# A minibinder against a transglycosylase SLT domain-containing protein

A glutamate on a helix marked the middle of this site, with a strand, loops and small hydrophobic residues around it. The target was a transglycosylase SLT domain-containing protein from Pseudomonadota, and the binder had 94 residues. All structures and binding effects here were computed, not measured.

Target sequence: MTQKPAVGSQSAQLTTTKDTNESARLIEIRALVEANNRSKLGTDLIICQIYMESRFDAHAGAGHDARGLMQMQRQGVQQVFKYRKQKELGHMPSDAQTQAAFAEGAALHDSNAIFDEATNIGLGTEYMQYWLDTSPSIAAAYARYRGVANGIYYKKISECAERLHADPTSMQLLREMVK

Starting binder: NYNSSGDYLPRLIIQLTDKDGDKIPFVFLVSKIPDDPDKLRVLISYGKQSGDDLKSDVVQEAVDKDDEEKIRKLLVDQMKKHGLDTSLADLAFQ

In silico complex, binder last:
Amino acid sequence: MTQKPAVGSQSAQLTTTKDTNESARLIEIRALVEANNRSKLGTDLIICQIYMESRFDAHAGAGHDARGLMQMQRQGVQQVFKYRKQKELGHMPSDAQTQAAFAEGAALHDSNAIFDEATNIGLGTEYMQYWLDTSPSIAAAYARYRGVANGIYYKKISECAERLHADPTSMQLLREMVK
Amino acid sequence: NYNSSGDYLPRLIIQLTDKDGDKIPFVFLVSKIPDDPDKLRVLISYGKQSGDDLKSDVVQEAVDKDDEEKIRKLLVDQMKKHGLDTSLADLAFQ
């Protein structure tokens, strides 16, 4: 930062320090979620889920099956592509159509595109929406996304999201969620 | 500028405060598009961070990687729309 800008009816402050880098990353993630959220879930829920999954590291899971900001596994990406085909058709895809969709999903998951932040958030929130559409409750949808039935994942995310709504730039709330 | 992904160029974050004390970030991020090497993704977001403001004005577009004038125009147009000093755009491009 070289200078504080002047704005007519507003004040502005450029942020370039190490301490503001933590706030800057949360601000970036919020913008990415607002642009790429393909679910009906609120922005704060998705932000907390991303932190739970990757600690905001876009390259989390390199060399493993769970990849990127929302830790998308190969099977999850395949299910998203199948669900896209199902919505396009208005009915369940045939076995051949399913295998073609799975091949497309696998190719994306196997590529560097899975680590692109906009792409990963889009796929992860589509996968959350798939579970929302096919589950009896929001809690069940989160349990199915995580693959663990004990409810802890959703409990932590929802409590953090409520707190984050009141304090939108707090990295401390996110760190407390994952202790 | 800190970039945890390593891929945002150019990048600008301006934290504004309105008359009520609410923080309003203006965010400008440019990144590569993995399957389109001739394009860049431009993301511009403006919106309050207070608990009662649930909406940001978000623009996300693919732009030819060599068209810096269009990238700058997208940034400047959003700055004008939201009443920001457009000379701040120069900070994003060094």

The binder's first strand paired with the target's strand at Ser11 and Gln13, and its sheet covered the helix bearing that glutamate, Glu28. Each mutant was made from the baseline, meaning the best design so far, and compared with it.

## The sheet face and its flanks

The first mutant combined binder Ser5 to Asn, Gln15 to Leu and Ser45 to Val. Loop residue Ser5 had no stable contact, Gln15 on strand 1 shared a backbone hydrogen bond with target Gln13, and Ser45 on strand 3 lay against target Ala31. Under these substitutions, interaction was predicted to be favoured, and the mutant became the baseline. In a shifted pose, Asn5 grazed target His59, Leu15 met Ile27, and Val45 covered Ala31 and Glu34, although binder Tyr8 left target Glu117. Added hydrophobic contact with the helix may have helped, but no substitution was tested alone.

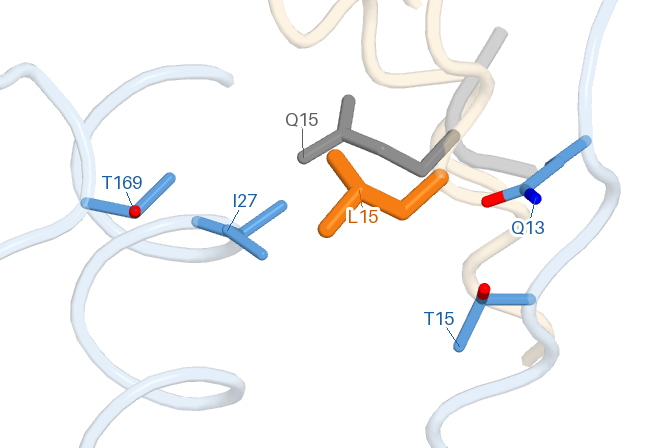
Binder Gln15 to Leu, with the old side chain gray, the new one orange, and target Gln13, Thr15, Ile27 and Thr169 blue. Here and below, any dashes link polar atoms that lie close in one sampled model; the discussion ignores those that don't recur across predictions.

Next came binder Ser4 to Lys, Asp18 to Ile and Leu88 to Phe. Loop residue Ser4 had touched target Glu117, Asp18 on strand 1 had no regular partner, and Leu88 on helix 2 rested on target Leu14. When these went in, predicted affinity fell. The binder shifted, Lys4 and Phe88 held no contact, and Ile18 only brushed target Gln10. The larger side chains at 4 and 88 may have fitted poorly.

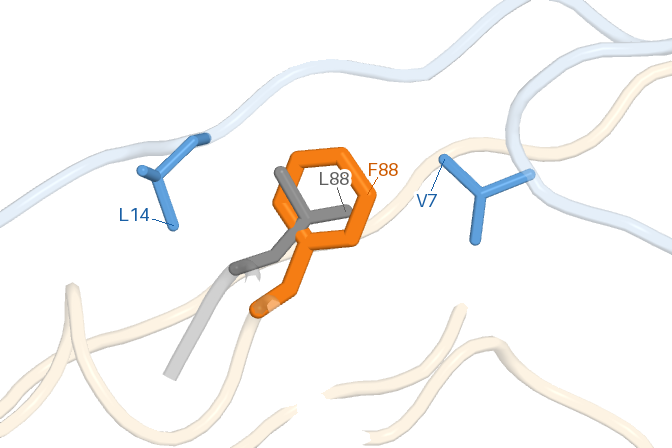
Binder Leu88 to Phe, with target Val7 and Leu14.

Binder Leu12 to Ser accompanied Gln60 to Ile. Leu12 on strand 1 had no lasting target contact, while Gln60 on strand 4 hydrogen-bonded to target Asn36. With both in place, the binder was predicted to fall far short of the baseline. No reliable pose emerged. Isoleucine's side chain cannot hydrogen-bond, and serine may have weakened the binder's fold.

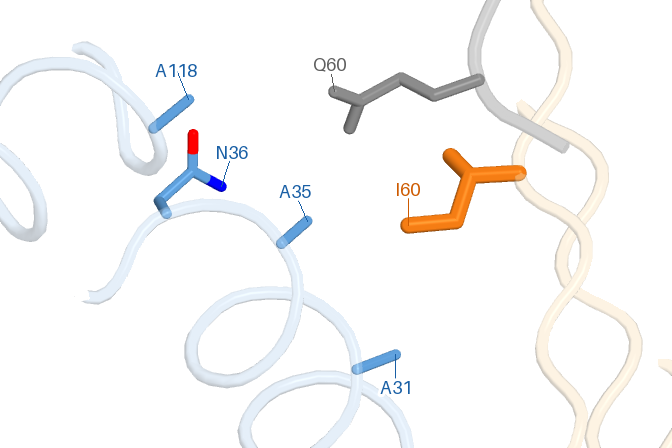
Binder Gln60 to Ile, with target Ala31, Ala35, Asn36 and Ala118.

Another mutant changed binder Leu15 to His, Leu29 to Pro and Tyr46 to Arg. Leu15 had contacted target Ile27, Leu29 on strand 2 lay against target Glu28, and Tyr46 on strand 3 had no steady partner. Placed in the baseline, these shifted modelled binding very unfavourably. The complex could not be placed with confidence. Proline, lacking a backbone NH, plausibly disrupted the sheet.

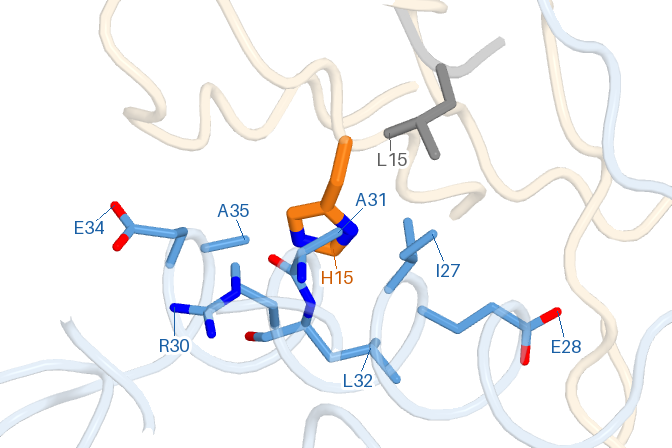
Binder Leu15 to His, overlaid on the baseline pose, with target Ile27, Glu28 and Ala31.

Binder Tyr46 to Ile, Gln60 to Met and His82 to Thr, the last on helix 1, came together. Only Gln60 had engaged the target, at Asn36. In short, predicted binding was much worse. The pose was uncertain, so losing the glutamine amide was only one possible cause.

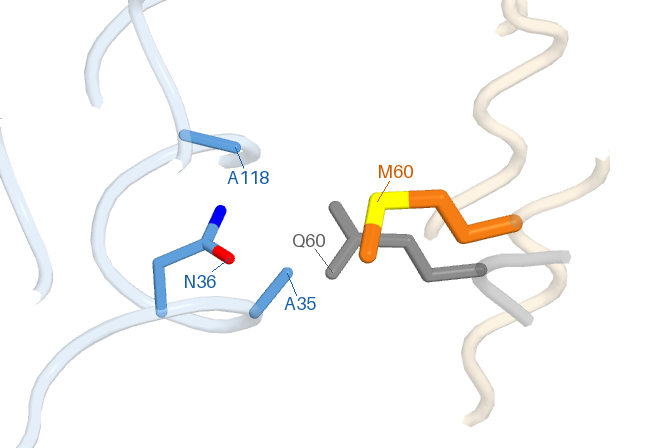
Binder Gln60 to Met, with target Ala35, Asn36 and Ala118.

## Around target Asp116 and Ala35

Binder Arg41 to Trp was tried alone. On strand 3, Arg41 had formed a salt bridge with target Asp116 and leaned on Ala118. This substitution greatly weakened computed affinity. No dependable pose was found, but a bulky, neutral ring could not have replaced the charge pairing.

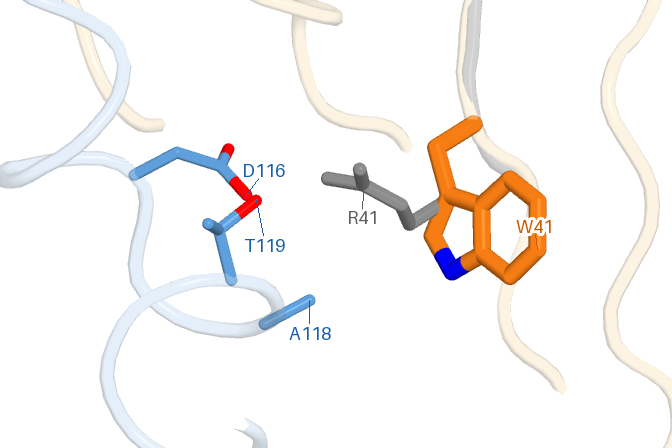
Binder Arg41 to Trp, overlaid on the baseline pose, with target Asp116, Ala118 and Thr119.

Binder Ser56 to Lys and Val58 to Pro, both on strand 4, were joined by His82 to Tyr. Ser56 and Val58 had touched target Glu34, Val58 also met Ala35, and His82 had no stable contact. In this mutant, interaction was predicted to be strongly disfavoured. Its placement was unresolved, and strand distortion by proline was only a possibility.

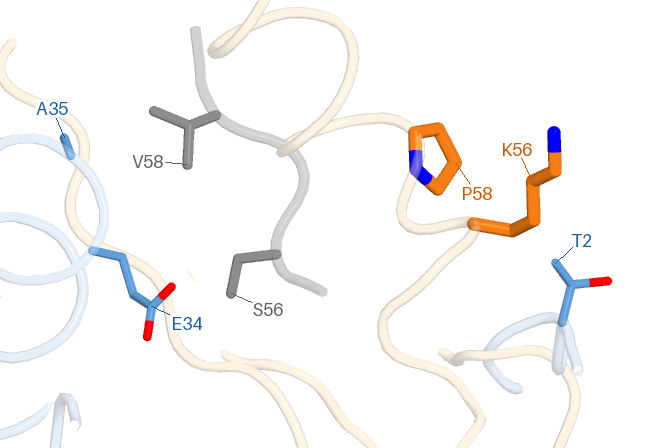
Binder Val58 to Pro and Ser56 to Lys, overlaid on the baseline pose, with target Glu34 and Ala35.

Binder Ile24 to Leu was paired with Pro34 to Ile. Ile24 on strand 2 had no regular partner, and loop residue Pro34 sat against target Ala113 and Asp116. When the pair went in, expected affinity dropped. Leu24 stayed unengaged and Ile34 added target Asn112, but the pose moved, separating binder Leu15 from target Ile27 and binder Leu88 from target Leu14. Those losses may have outweighed the local gain.

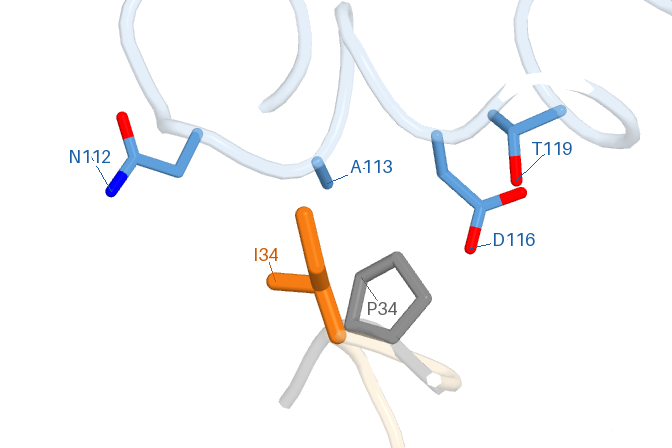
Binder Pro34 to Ile, with target Asn112, Ala113 and Asp116.

## The helix face and neighbouring loops

Binder Pro25 to Trp changed a strand 2 residue that lay on target Ile27. With it in place, the binder was predicted to outperform the baseline, and it was carried forward. Trp25 kept Ile27 and reached target Arg30 and Pro168. Binder Gln49 gained a hydrogen bond to the backbone of target His165, while binder Ser56 left target Glu34. The broad ring probably helped by bridging helix and loop.

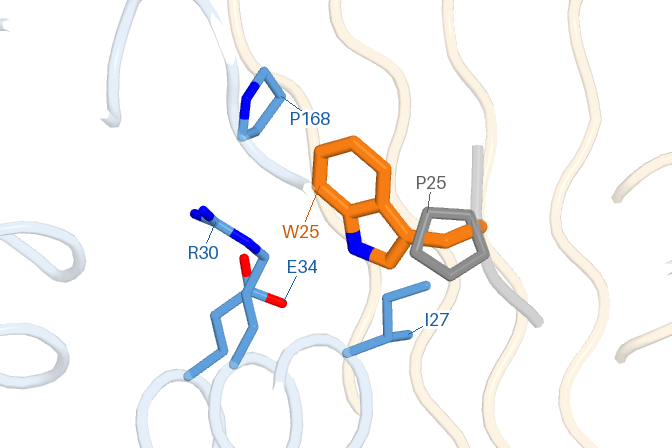
Binder Pro25 to Trp, with target Ile27, Arg30, Glu34 and Pro168.

Binder Arg41 to Val and Leu43 to Met both altered strand 3. Arg41 had engaged target Asp116 and Ala118, and Leu43 covered target Ala31, Leu32 and Ala35. Placed in the baseline, they shifted predicted binding sharply for the worse. In the altered pose, Val41 held no contact, Met43 lost Ala31, and binder Gln60 lost its bond to target Asn36. The missing salt bridge was again a likely contributor.

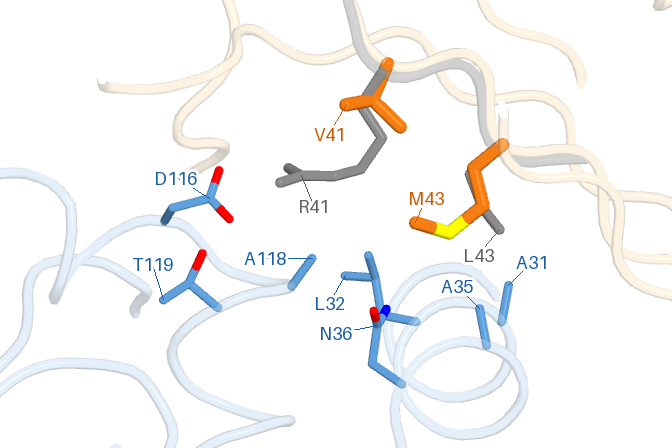
Binder Leu43 to Met and Arg41 to Val, with target Ala31, Leu32, Ala35 and Asp116.

Binder Trp25 to Glu came with Asp52 to Met. Trp25 had spanned target Ile27, Arg30 and Pro168, and the loop backbone of Asp52 bonded to target His165. In short, little change in binding was predicted, and the baseline stayed. With the pose shifted, Glu25 kept Ile27, lost Pro168 and formed a salt bridge with Arg30. Met52 kept the backbone bond and added packing against His165. These gains may have offset losing the ring.

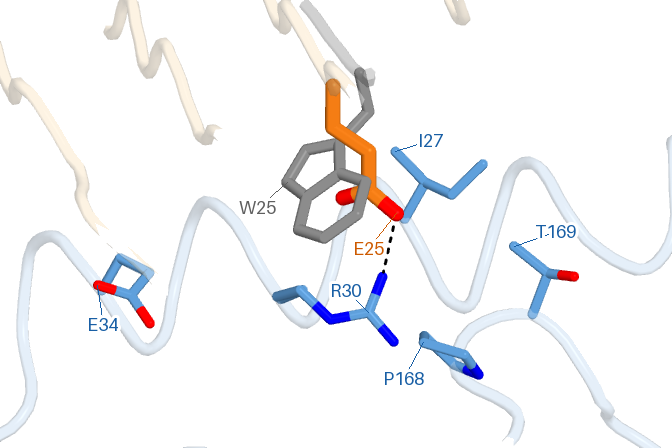
Binder Trp25 to Glu, with target Ile27, Arg30 and Pro168.

## The paired strand and the helix beside it

Binder Leu16 to Glu, Trp25 to Asp and Val45 to Ser followed. Leu16 on strand 1 had rested on target Ala12, Trp25 on Ile27, Arg30 and Pro168, and Val45 on Ala31. The set severely weakened modelled affinity. No trustworthy pose resulted, perhaps because too much hydrophobic surface had turned polar at once.

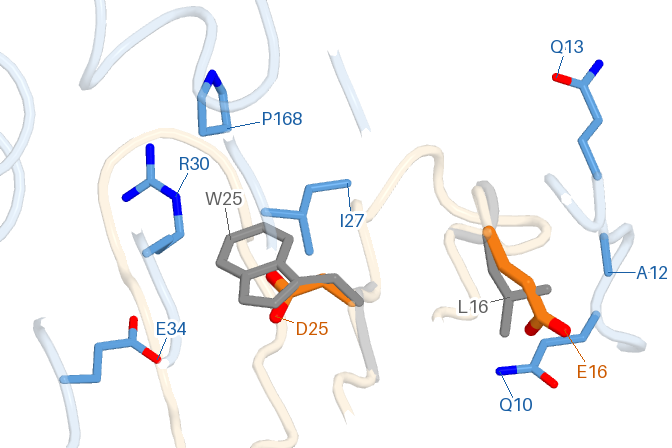
Binder Trp25 to Asp and Leu16 to Glu, overlaid on the baseline pose, with target Ala12, Ile27, Arg30 and Pro168.

Another mutant combined binder Arg11 to Gln, Lys32 to Asn and Arg41 to Tyr. Arg11 on strand 1 had formed a salt bridge with target Glu28, and Arg41 with target Asp116, which loop residue Lys32 skimmed. Under these substitutions, interaction was predicted to be heavily disfavoured. The binder moved, Gln11 only grazed target Thr16 and Thr17, and Asn32 and Tyr41 had no stable partners. Losing the salt bridges probably contributed.

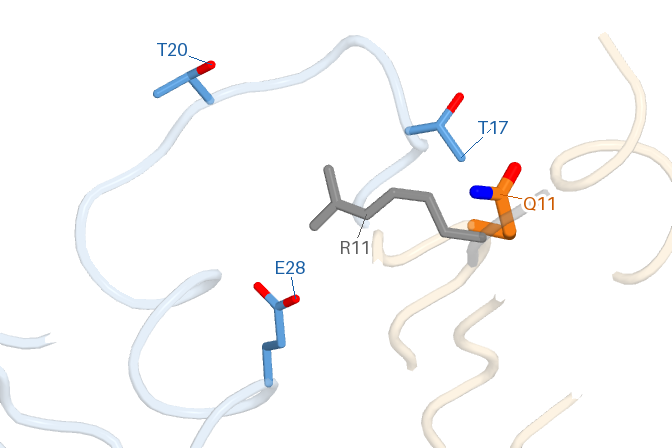
Binder Arg11 to Gln, with target Thr17, Thr20 and Glu28.

Binder Lys19 to Glu, Val58 to Pro and Gln60 to Leu were tried together. Loop residue Lys19 had touched target Gly8, Val58 met Glu34 and Ala35, and Gln60 bonded to Asn36. When they went in, predicted affinity fell steeply. Glu19 lost contact, Pro58 kept valine's partners, and Leu60 merely brushed Ala35 and Asn36. The lost hydrogen bond or backbone strain from proline may have mattered.

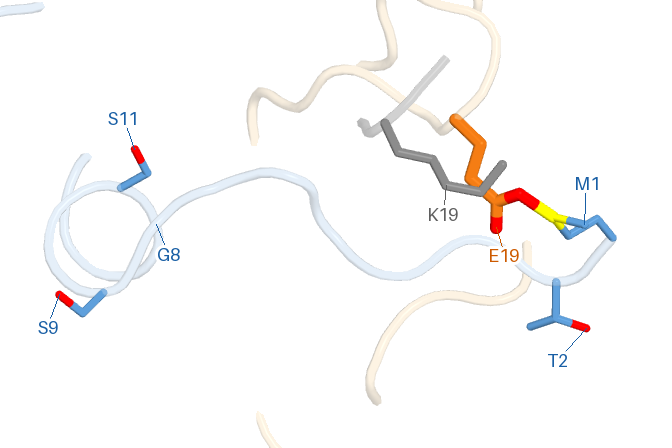
Binder Lys19 to Glu, with target Gly8, Ser9 and Ser11.

Binder Pro10 to Lys on strand 1 and Gly47 to Asp on strand 3 replaced residues without steady target contacts. With both in place, the binder was predicted to outperform the baseline, which it replaced. Lys10 only skimmed target Thr17, and Asp47 sat near the like-charged target Glu34, so their contacts did not explain the gain. Binder Tyr8 gained hydrogen bonds to target Arg25 and Glu117 and contact with Glu28, while binder Leu43 lost target Ala35. Removing proline and glycine may have steadied the strands.

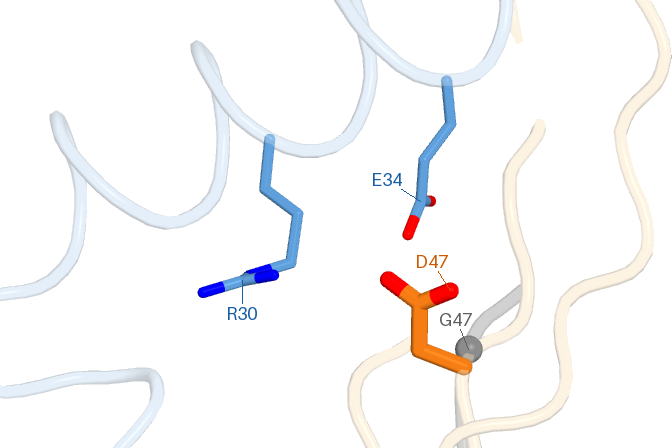
Binder Gly47 to Asp, with target Arg30 and Glu34.

## The whole interface

That mutant was the best overall, with predicted binding far better than the start. It carried Ser5 to Asn, Pro10 to Lys, Gln15 to Leu, Pro25 to Trp, Ser45 to Val and Gly47 to Asp.

Final binder: NYNSNGDYLKRLIILLTDKDGDKIWFVFLVSKIPDDPDKLRVLIVYDKQSGDDLKSDVVQEAVDKDDEEKIRKLLVDQMKKHGLDTSLADLAFQ

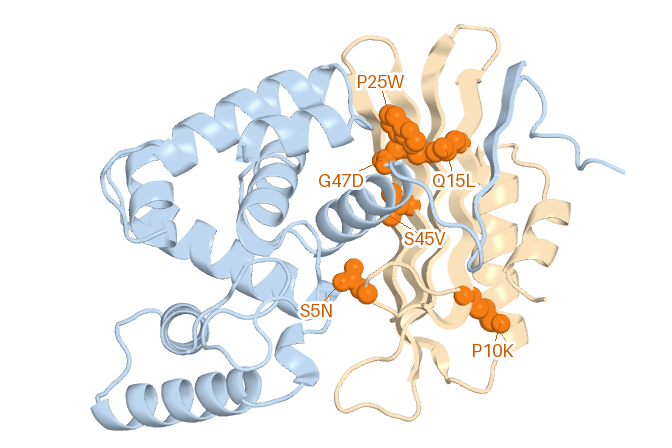
The final complex, with the target pale blue, the binder pale orange, and side chains differing from the start as orange spheres.

The predictions favoured a binder that paired its backbone with the target's strand through positions 13, 15 and 17, and covered the target's helix with hydrophobic Ile13, Leu15, Val27, Leu29, Leu43, Val45 and Val58. Tryptophan suited binder position 25, although glutamate was comparable alongside Met52.

Around that core, they favoured polar partners: binder Arg41 for target Asp116, Arg11 for Glu28, Gln60 for Asn36, and Tyr8 for Arg25 and Glu117. Of these, only Arg41 was tested by a lone substitution. On evidence mostly from combined substitutions, the changes to avoid were removing those arginines, making position 60 hydrophobic, putting proline into strands, and turning several hydrophobic contacts polar together.